Q: How does a small helical binder grip a surface where oily side chains lie among charged ones? The site is on a DUF1801 domain-containing protein from Aquiluna borgnonia.

Target sequence: MLAELRKVILSASSEITEDVKWKMPSKPLGSPTWELEGIICVADYLKNAVRLTFPKGAQVQDPQGLFNSRLDSKVARAINFEEQDQIPAEGLRQLVLEAAAVNQNLKPKK

Starting 79-residue minibinder: SLDAVIEFLERVRAEASASNARELRELIDYLRRQRGSGLSPEEILDLVAVNIANMDDEDGYSDKEFNAIMDGVRARLAQ

Structure prediction before any mutation:
Amino acid sequence: MLAELRKVILSASSEITEDVKWKMPSKPLGSPTWELEGIICVADYLKNAVRLTFPKGAQVQDPQGLFNSRLDSKVARAINFEEQDQIPAEGLRQLVLEAAAVNQNLKPKK
Amino acid sequence: SLDAVIEFLERVRAEASASNARELRELIDYLRRQRGSGLSPEEILDLVAVNIANMDDEDGYSDKEFNAIMDGVRARLAQ
């Protein structure tokens, strides 16, 4: 699941970078993080799911309805992928680009 | 400031369930380790948002509680 998510996310744009952040005793290897002028999303293992959290997700356009968690948050959104779920690759790439656009619009432009 | 955020999160932890308190302890300890590292307000907001958003099981935070915590964090970053 995570390896496939990684491939789809990186395929959305060549400018997207990958890092591992926020090492803690409960996640000593940290959380995979994808960025373009800020964090796009972060992956974490939950008990029964791989979860992508978009920290600015409330500002991200989601016309295909991919977000399935934190839907009433004013801040974040998330997608819980269970083991049997198929990744909607084209939809996810678009969602990733929308999240990147939020970061780019928060930066000053000349 | 980062110190104000840490102090606020300690108060949140003091009233949290045992499960949420354990997760908050790790987040708070991480933030303490980042003192002096140049972590931006945006980075702090994203770190806290993701970690609190993950506290959504039976004992976790509702969206309303999550929103209130993030409002508190944002206010302390403006100080």
């Amino acid at each position: 699941m995570l390896a496939e998510l990684r491939k789809v996310i990186l395929s959305a744009s060549s400018e997207i970078t990958e890092d591992v952040k926020w090492k803690m005793p409960s996640k000593p290897l940290g959380s995979p993080t994808w960025e373009l002028e800020g964090i796009i999303c972060v992956a974490d293992y939950l008990k029964n799911a791989v979860r992508l959290t978009f920290p600015k997700g409330a500002q991200v356009q989601d016309p295909q309805g991919l977000f399935n968690s934190r839907l009433d948050s004013k801040v974040a959104r998330a997608i819980n992928f269970e083991e049997q779920d198929q990744i909607p690759a084209e939809g996810l790439r678009q969602l990733v680009l929308e999240a990147a656009a939020v970061n780019q619009n928060l930066k000053p432009k000349k | 400031s980062l110190d104000a955020v840490i102090e606020f999160l300690e108060r949140v932890r003091a009233e949290a369930s045992a499960s949420n308190a354990r997760e908050l302890r790790e987040l708070i300890d991480y933030l303490r380790r980042q003192r002096g590292s140049g972590l931006s307000p945006e980075e702090i907001l994203d770190l806290v948002a993701v970690n609190i958003a993950n506290m959504d099981d039976e004992d976790g935070y509702s969206d309303k509680e999550f929103n209130a915590i993030m409002d508190g964090v944002r206010a302390r970053l403006a100080q």

A: It has to cover the oily patches while giving polar groups partners to replace the water they lose. All structures and binding changes here are a model's predictions, not observations.

Q: Each trial edits the incumbent, the best binder so far. How does p.Ala53Glu compare with the start?

A: It probably underperforms. In the binder's third helix, Ala53 packs against target Arg70, and its backbone hydrogen-bonds to that residue and target Arg51. Glutamate forms salt bridges with both, but the binder's backbone bonds to Arg70 from positions 52, 53 and 55 disappear. The added bulk seems to disturb a close fit.

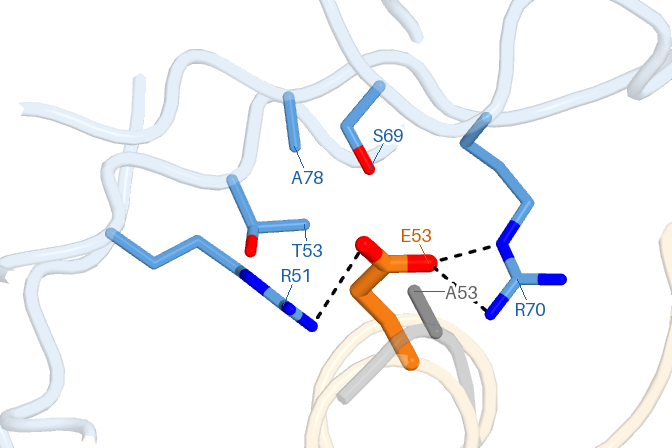
Edit p.Ala53Glu near target Arg51, Thr53 and Arg70, with the old side chain gray, the new one orange and target residues blue. These views use one predicted model apiece and draw its polar contacts as dashes; a bond that most other predictions lack is treated as absent in the text.

Q: Does p.Glu42His improve binding?

A: No, a regression is predicted. Glu42, in the third helix, forms salt bridges with target Lys56 and Lys107. Histidine, lacking the negative charge, makes no lasting contact.

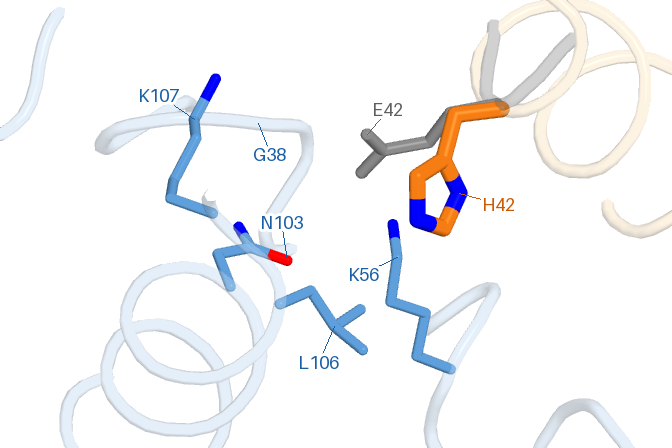
Edit p.Glu42His near target Lys56 and Lys107.

Q: Should p.Arg33Tyr + p.Ala53Ile go into affinity maturation?

A: No; the pair is predicted to undermine binding. Tyrosine loses the second helix's hydrogen bond from Arg33 to the backbone of target Lys23. Isoleucine keeps alanine's backbone bonds, but neighboring Ile52 loses its bond to target Arg70. Either edit could be responsible.

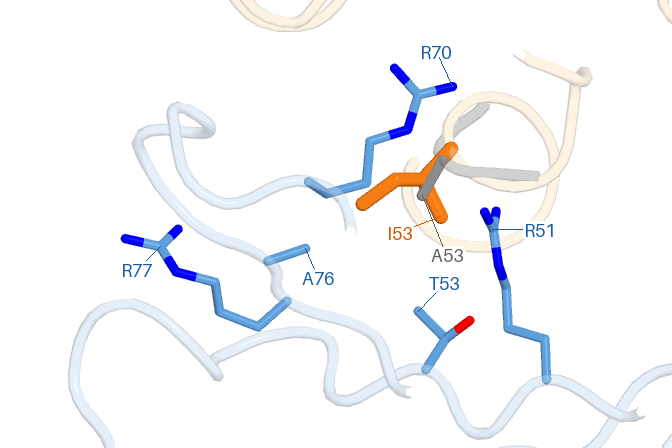
Edit p.Ala53Ile near target Arg51, Thr53 and Arg70.

Q: After p.Leu47Phe, how well does the binder bind?

A: Better than before, by prediction, so this becomes the incumbent. Leu47, in the third helix, touches only target Trp22, while phenylalanine also reaches Met24. Binder Leu27 now meets Met24 too, and binder Asn51 hydrogen-bonds to target Lys27. The broader ring probably covers this oily patch more fully.

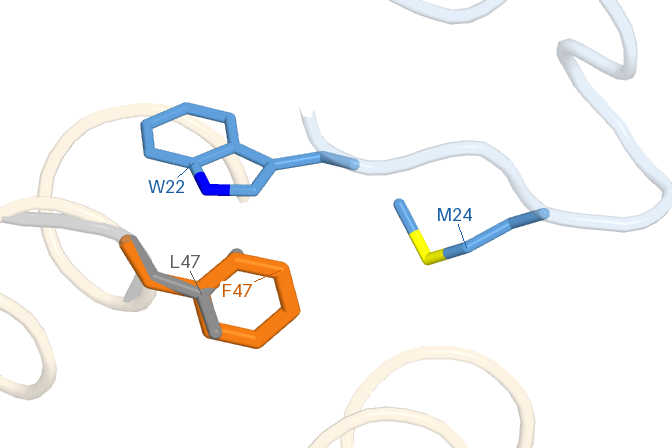
Edit p.Leu47Phe beside target Trp22 and Met24.

Q: What follows from p.Ser62Asp + p.Phe66Tyr?

A: Improvement, as modelled, and both edits carry forward. Loop position 62 keeps its backbone bond to target Arg70. In the fourth helix, tyrosine still lies against target Ser73 and Val75, adds packing on Arg70, and hydrogen-bonds to the backbone of Ala76, which phenylalanine only touched. The hydroxyl plausibly helps, but so might aspartate's charge near an arginine.

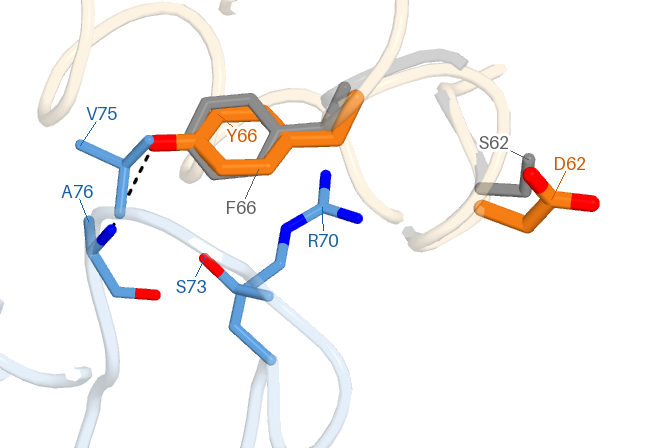
Edits p.Ser62Asp + p.Phe66Tyr near target Arg70, Ser73, Val75 and Ala76.

Q: How does p.Val50Trp measure up to the new incumbent?

A: It probably underperforms by a wide margin. Val50, in the third helix, nestles among target Trp22, Val42, Thr53 and Pro55. With tryptophan, no reliable bound arrangement emerges, which suggests the ring is too large for the space.

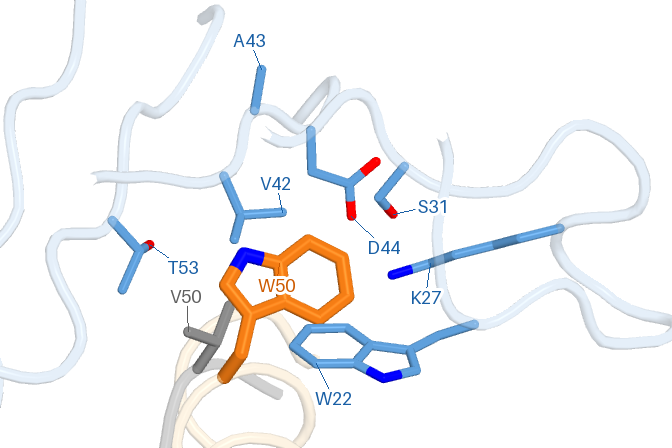
Edit p.Val50Trp among target Trp22, Val42 and Thr53.

Q: Is p.Asp46Tyr an improvement?

A: No, it is a predicted regression. Asp46, a helical turn from Val50, touches target Pro55 and pairs with Lys56. Tyrosine packs against both and against target Ile39, but apparently that cannot repay the lost salt bridge.

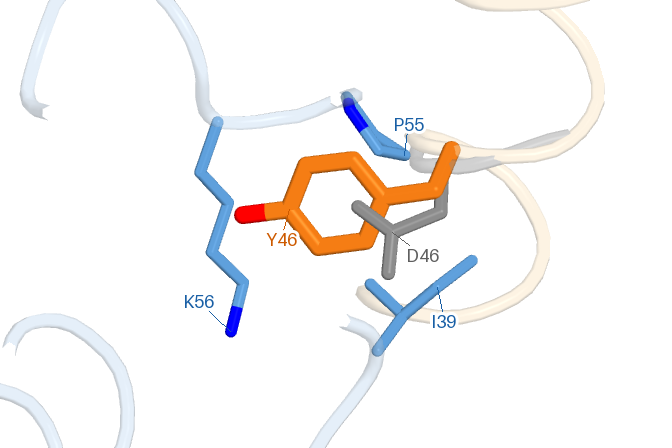
Edit p.Asp46Tyr beside target Ile39, Pro55 and Lys56.

Q: Does p.Asn54His + p.Asn67Gln belong in the next round?

A: No; computed binding suffers badly. Binder Asn54 hydrogen-bonds to the target's strand residues Asp44, Arg51 and Thr53, whereas histidine keeps only Asp44. In the fourth helix, Asn67 bonds to the backbone of target Asp72 and Lys74, and the longer glutamine keeps only Lys74. Both networks thin out, so neither edit can be singled out.

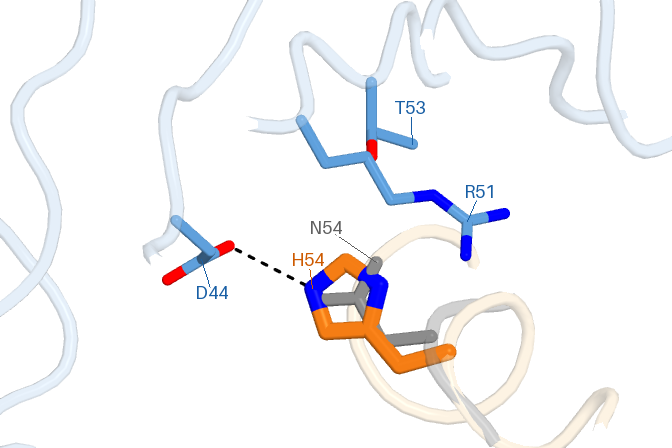
Edit p.Asn54His facing target Asp44, Arg51 and Thr53.

Q: How well does it bind after p.Glu26Gln + p.Tyr30Met?

A: Much less well, according to the prediction. Both sit in the second helix. Glutamine retains Glu26's hydrogen bonds to target Ser26 but stops packing on it and on Met24. Methionine, like Tyr30, touches target Trp22 and Met24, yet binder Leu27 and Phe47 lose Met24. The cluster around that residue seems to loosen.

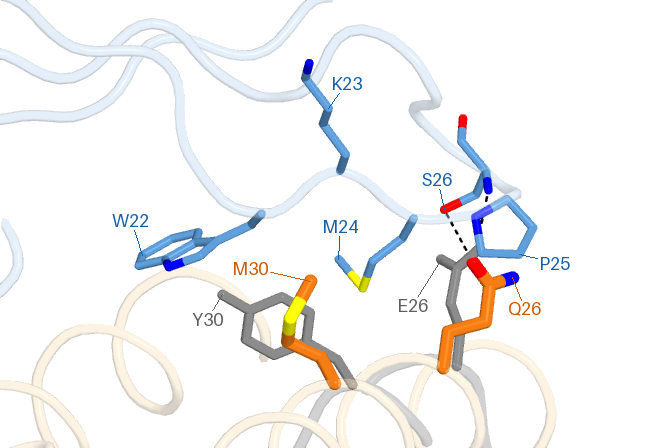
Edits p.Glu26Gln + p.Tyr30Met along target Trp22 to Ser26.

Q: What is the short verdict on p.Val50Tyr + p.Met55Glu?

A: Decline, predicted to be steep. Tyrosine finds new hydrogen bonds to target Lys27, Ser31 and Ala43 but gives up valine's contact with Pro55. Glutamate, in the loop after the third helix, loses Met55's backbone bond to target Arg70 and only grazes the arginines. Crowding at 50 would fit the tryptophan result, though both edits may contribute.

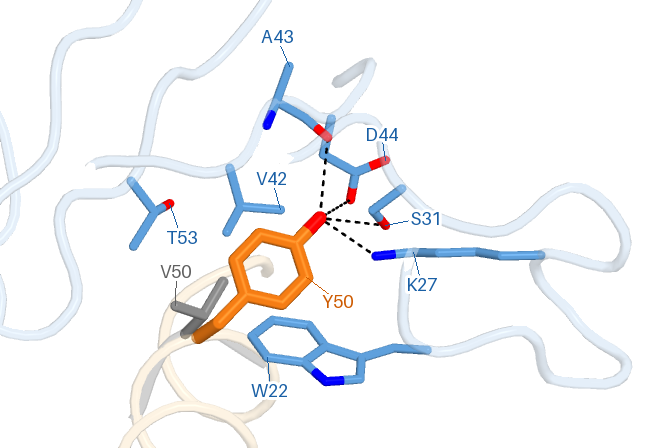
Edit p.Val50Tyr among target Trp22, Lys27, Ser31 and Ala43.

Q: How does p.Tyr30Arg + p.Asp46Ser fare against the incumbent?

A: It probably falls far short. Arginine scarcely meets target Trp22 and Met24, where the tyrosine ring rested, and binder Leu27 and Phe47 again lose Met24. Serine still touches target Pro55 but cannot form the salt bridge to Lys56. An oily contact and a charged one vanish together.

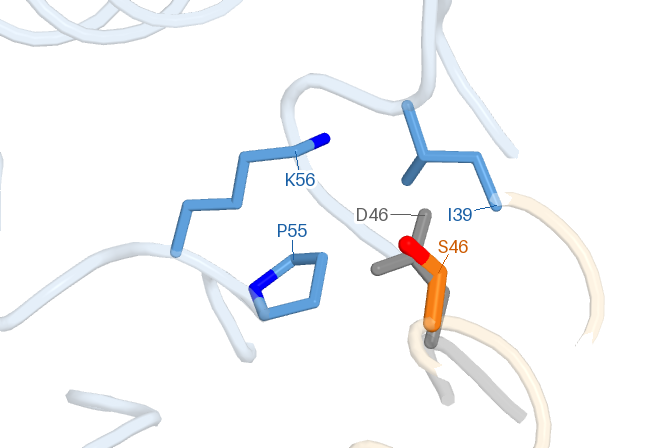
Edit p.Asp46Ser near target Ile39, Pro55 and Lys56.

Q: Does p.Tyr66Phe + p.Arg74Tyr improve matters?

A: No, the model predicts a regression. Phenylalanine preserves the packing but has no hydroxyl to bond with the backbone of target Ala76. Further along the fourth helix, binder Arg74 only brushes the target, and tyrosine there finds no stable contact. This supports a role for the hydroxyl at 66 without isolating it.

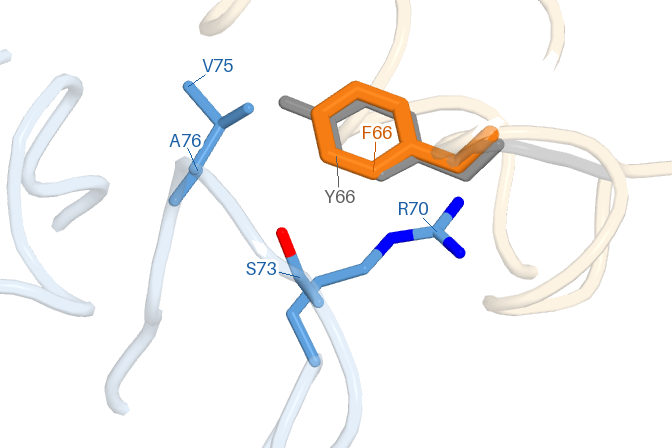
Edit p.Tyr66Phe beside target Arg70, Ser73, Val75 and Ala76.

Q: Should p.Tyr61Gln be taken forward?

A: No; it is expected to weaken binding. Loop residue Tyr61 bonds to target Arg70 through its own backbone. Glutamine holds no contact, and binder Tyr66 loses its bond to target Ala76. The ring may help by shaping the loop.

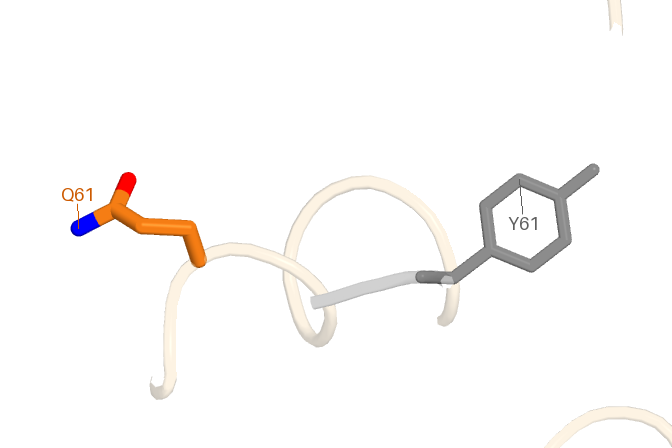
Edit p.Tyr61Gln, with the old binder laid onto the new pose and no target residue close enough to draw.

Q: How is binding after p.Ala53Gln?

A: Probably far weaker than before. Glutamine still leans on target Arg70 but loses alanine's backbone bond to it. Binder Asn54 also lets go of target Thr53, and Tyr66 of Val75 and Ala76. All three larger residues tried here accompany lost backbone bonds to Arg70, suggesting little spare room.

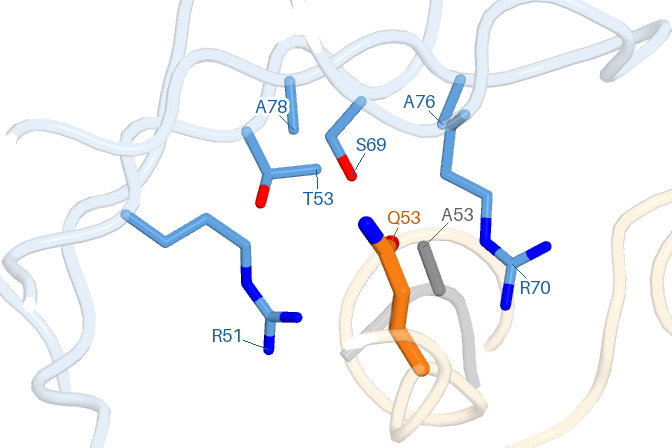
Edit p.Ala53Gln near target Arg51, Thr53 and Arg70.

Q: Can you sum up p.Asp46Leu?

A: Decline, in the prediction. Leucine keeps target Pro55 and adds Trp22 and Ile39, but neither it nor binder Glu42 now pairs with target Lys56. As with tyrosine, extra packing seems a poor trade for the charge.

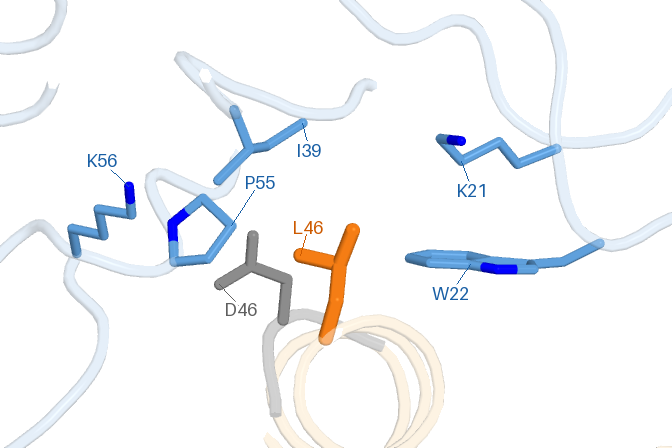
Edit p.Asp46Leu near target Trp22, Ile39, Pro55 and Lys56.

Q: How does p.Tyr61Glu compare with the incumbent?

A: It probably underperforms. In place of tyrosine's single backbone bond, glutamate makes a salt bridge with target Arg51 and hydrogen bonds to Ser69 and the backbone of Arg70. Those gains do not explain the result. As with glutamine here, binder Tyr66 loses its bond to target Ala76, hinting again at an altered loop.

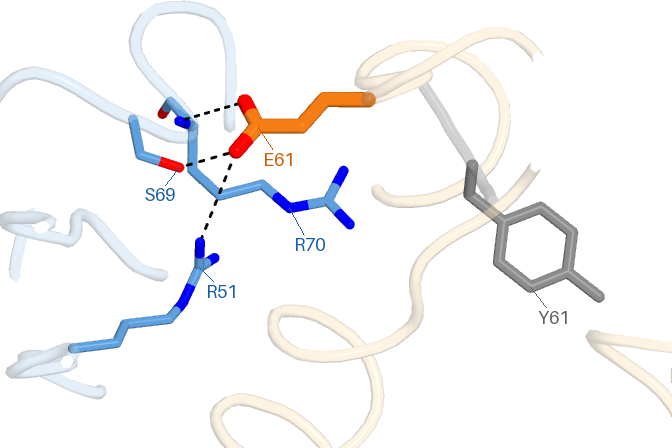
Edit p.Tyr61Glu near target Arg51, Ser69 and Arg70, with the old binder laid onto the new pose.

Q: Is p.Tyr30Leu + p.Phe47Gln an improvement?

A: No, a regression is expected. Leucine keeps tyrosine's contacts with target Trp22 and Met24. Glutamine hydrogen-bonds to Trp22 but, unlike phenylalanine, misses Met24, which binder Leu27 also loses. Removing both rings probably leaves the oily patch less well covered.

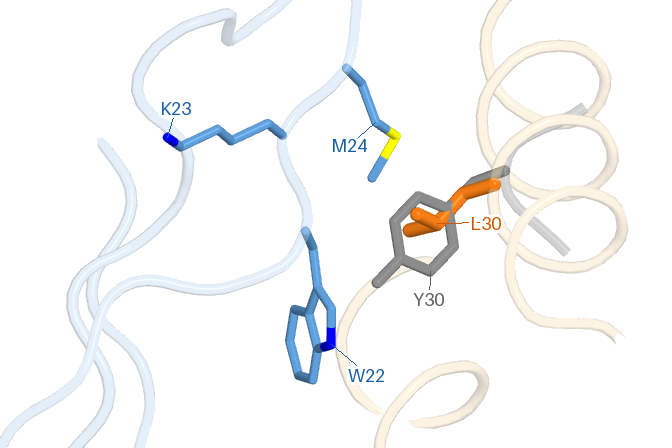
Edit p.Tyr30Leu beside target Trp22, Lys23 and Met24.

Q: Which design is best overall?

A: The one carrying p.Leu47Phe + p.Ser62Asp + p.Phe66Tyr. It is predicted to bind far better than the start, with a confidently modelled interface.

Final sequence: SLDAVIEFLERVRAEASASNARELRELIDYLRRQRGSGLSPEEILDFVAVNIANMDDEDGYDDKEYNAIMDGVRARLAQ

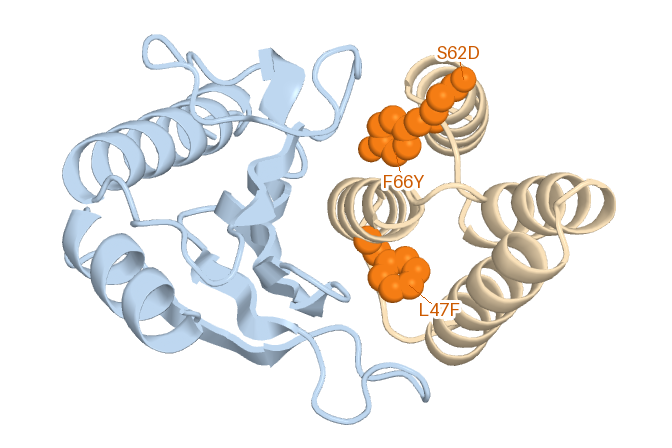
The final complex, with the target pale blue, the binder pale orange and the side chains that differ from the start as orange spheres.

Q: What does this target want from a binder?

A: The predictions favor phenylalanine at binder position 47 over target Trp22 and Met24, and acids at 42 and 46 facing target Lys56. They favor compact residues where the fit is close, valine at 50 and alanine at 53, and tyrosine at 61 in the loop that bonds to target Arg70.

Evidence from paired edits is less certain, but points to keeping Glu26 and Tyr30 around target Met24, the hydrogen-bonding Asn54 and Asn67, and Asp62 with Tyr66, whose hydroxyl can reach the target backbone.

The predictions argue against bulk at 50 or 53, against trading salt bridges to target Lys56 for oily contact, and against adding side-chain contacts at the cost of the binder's backbone bonds to target Arg70.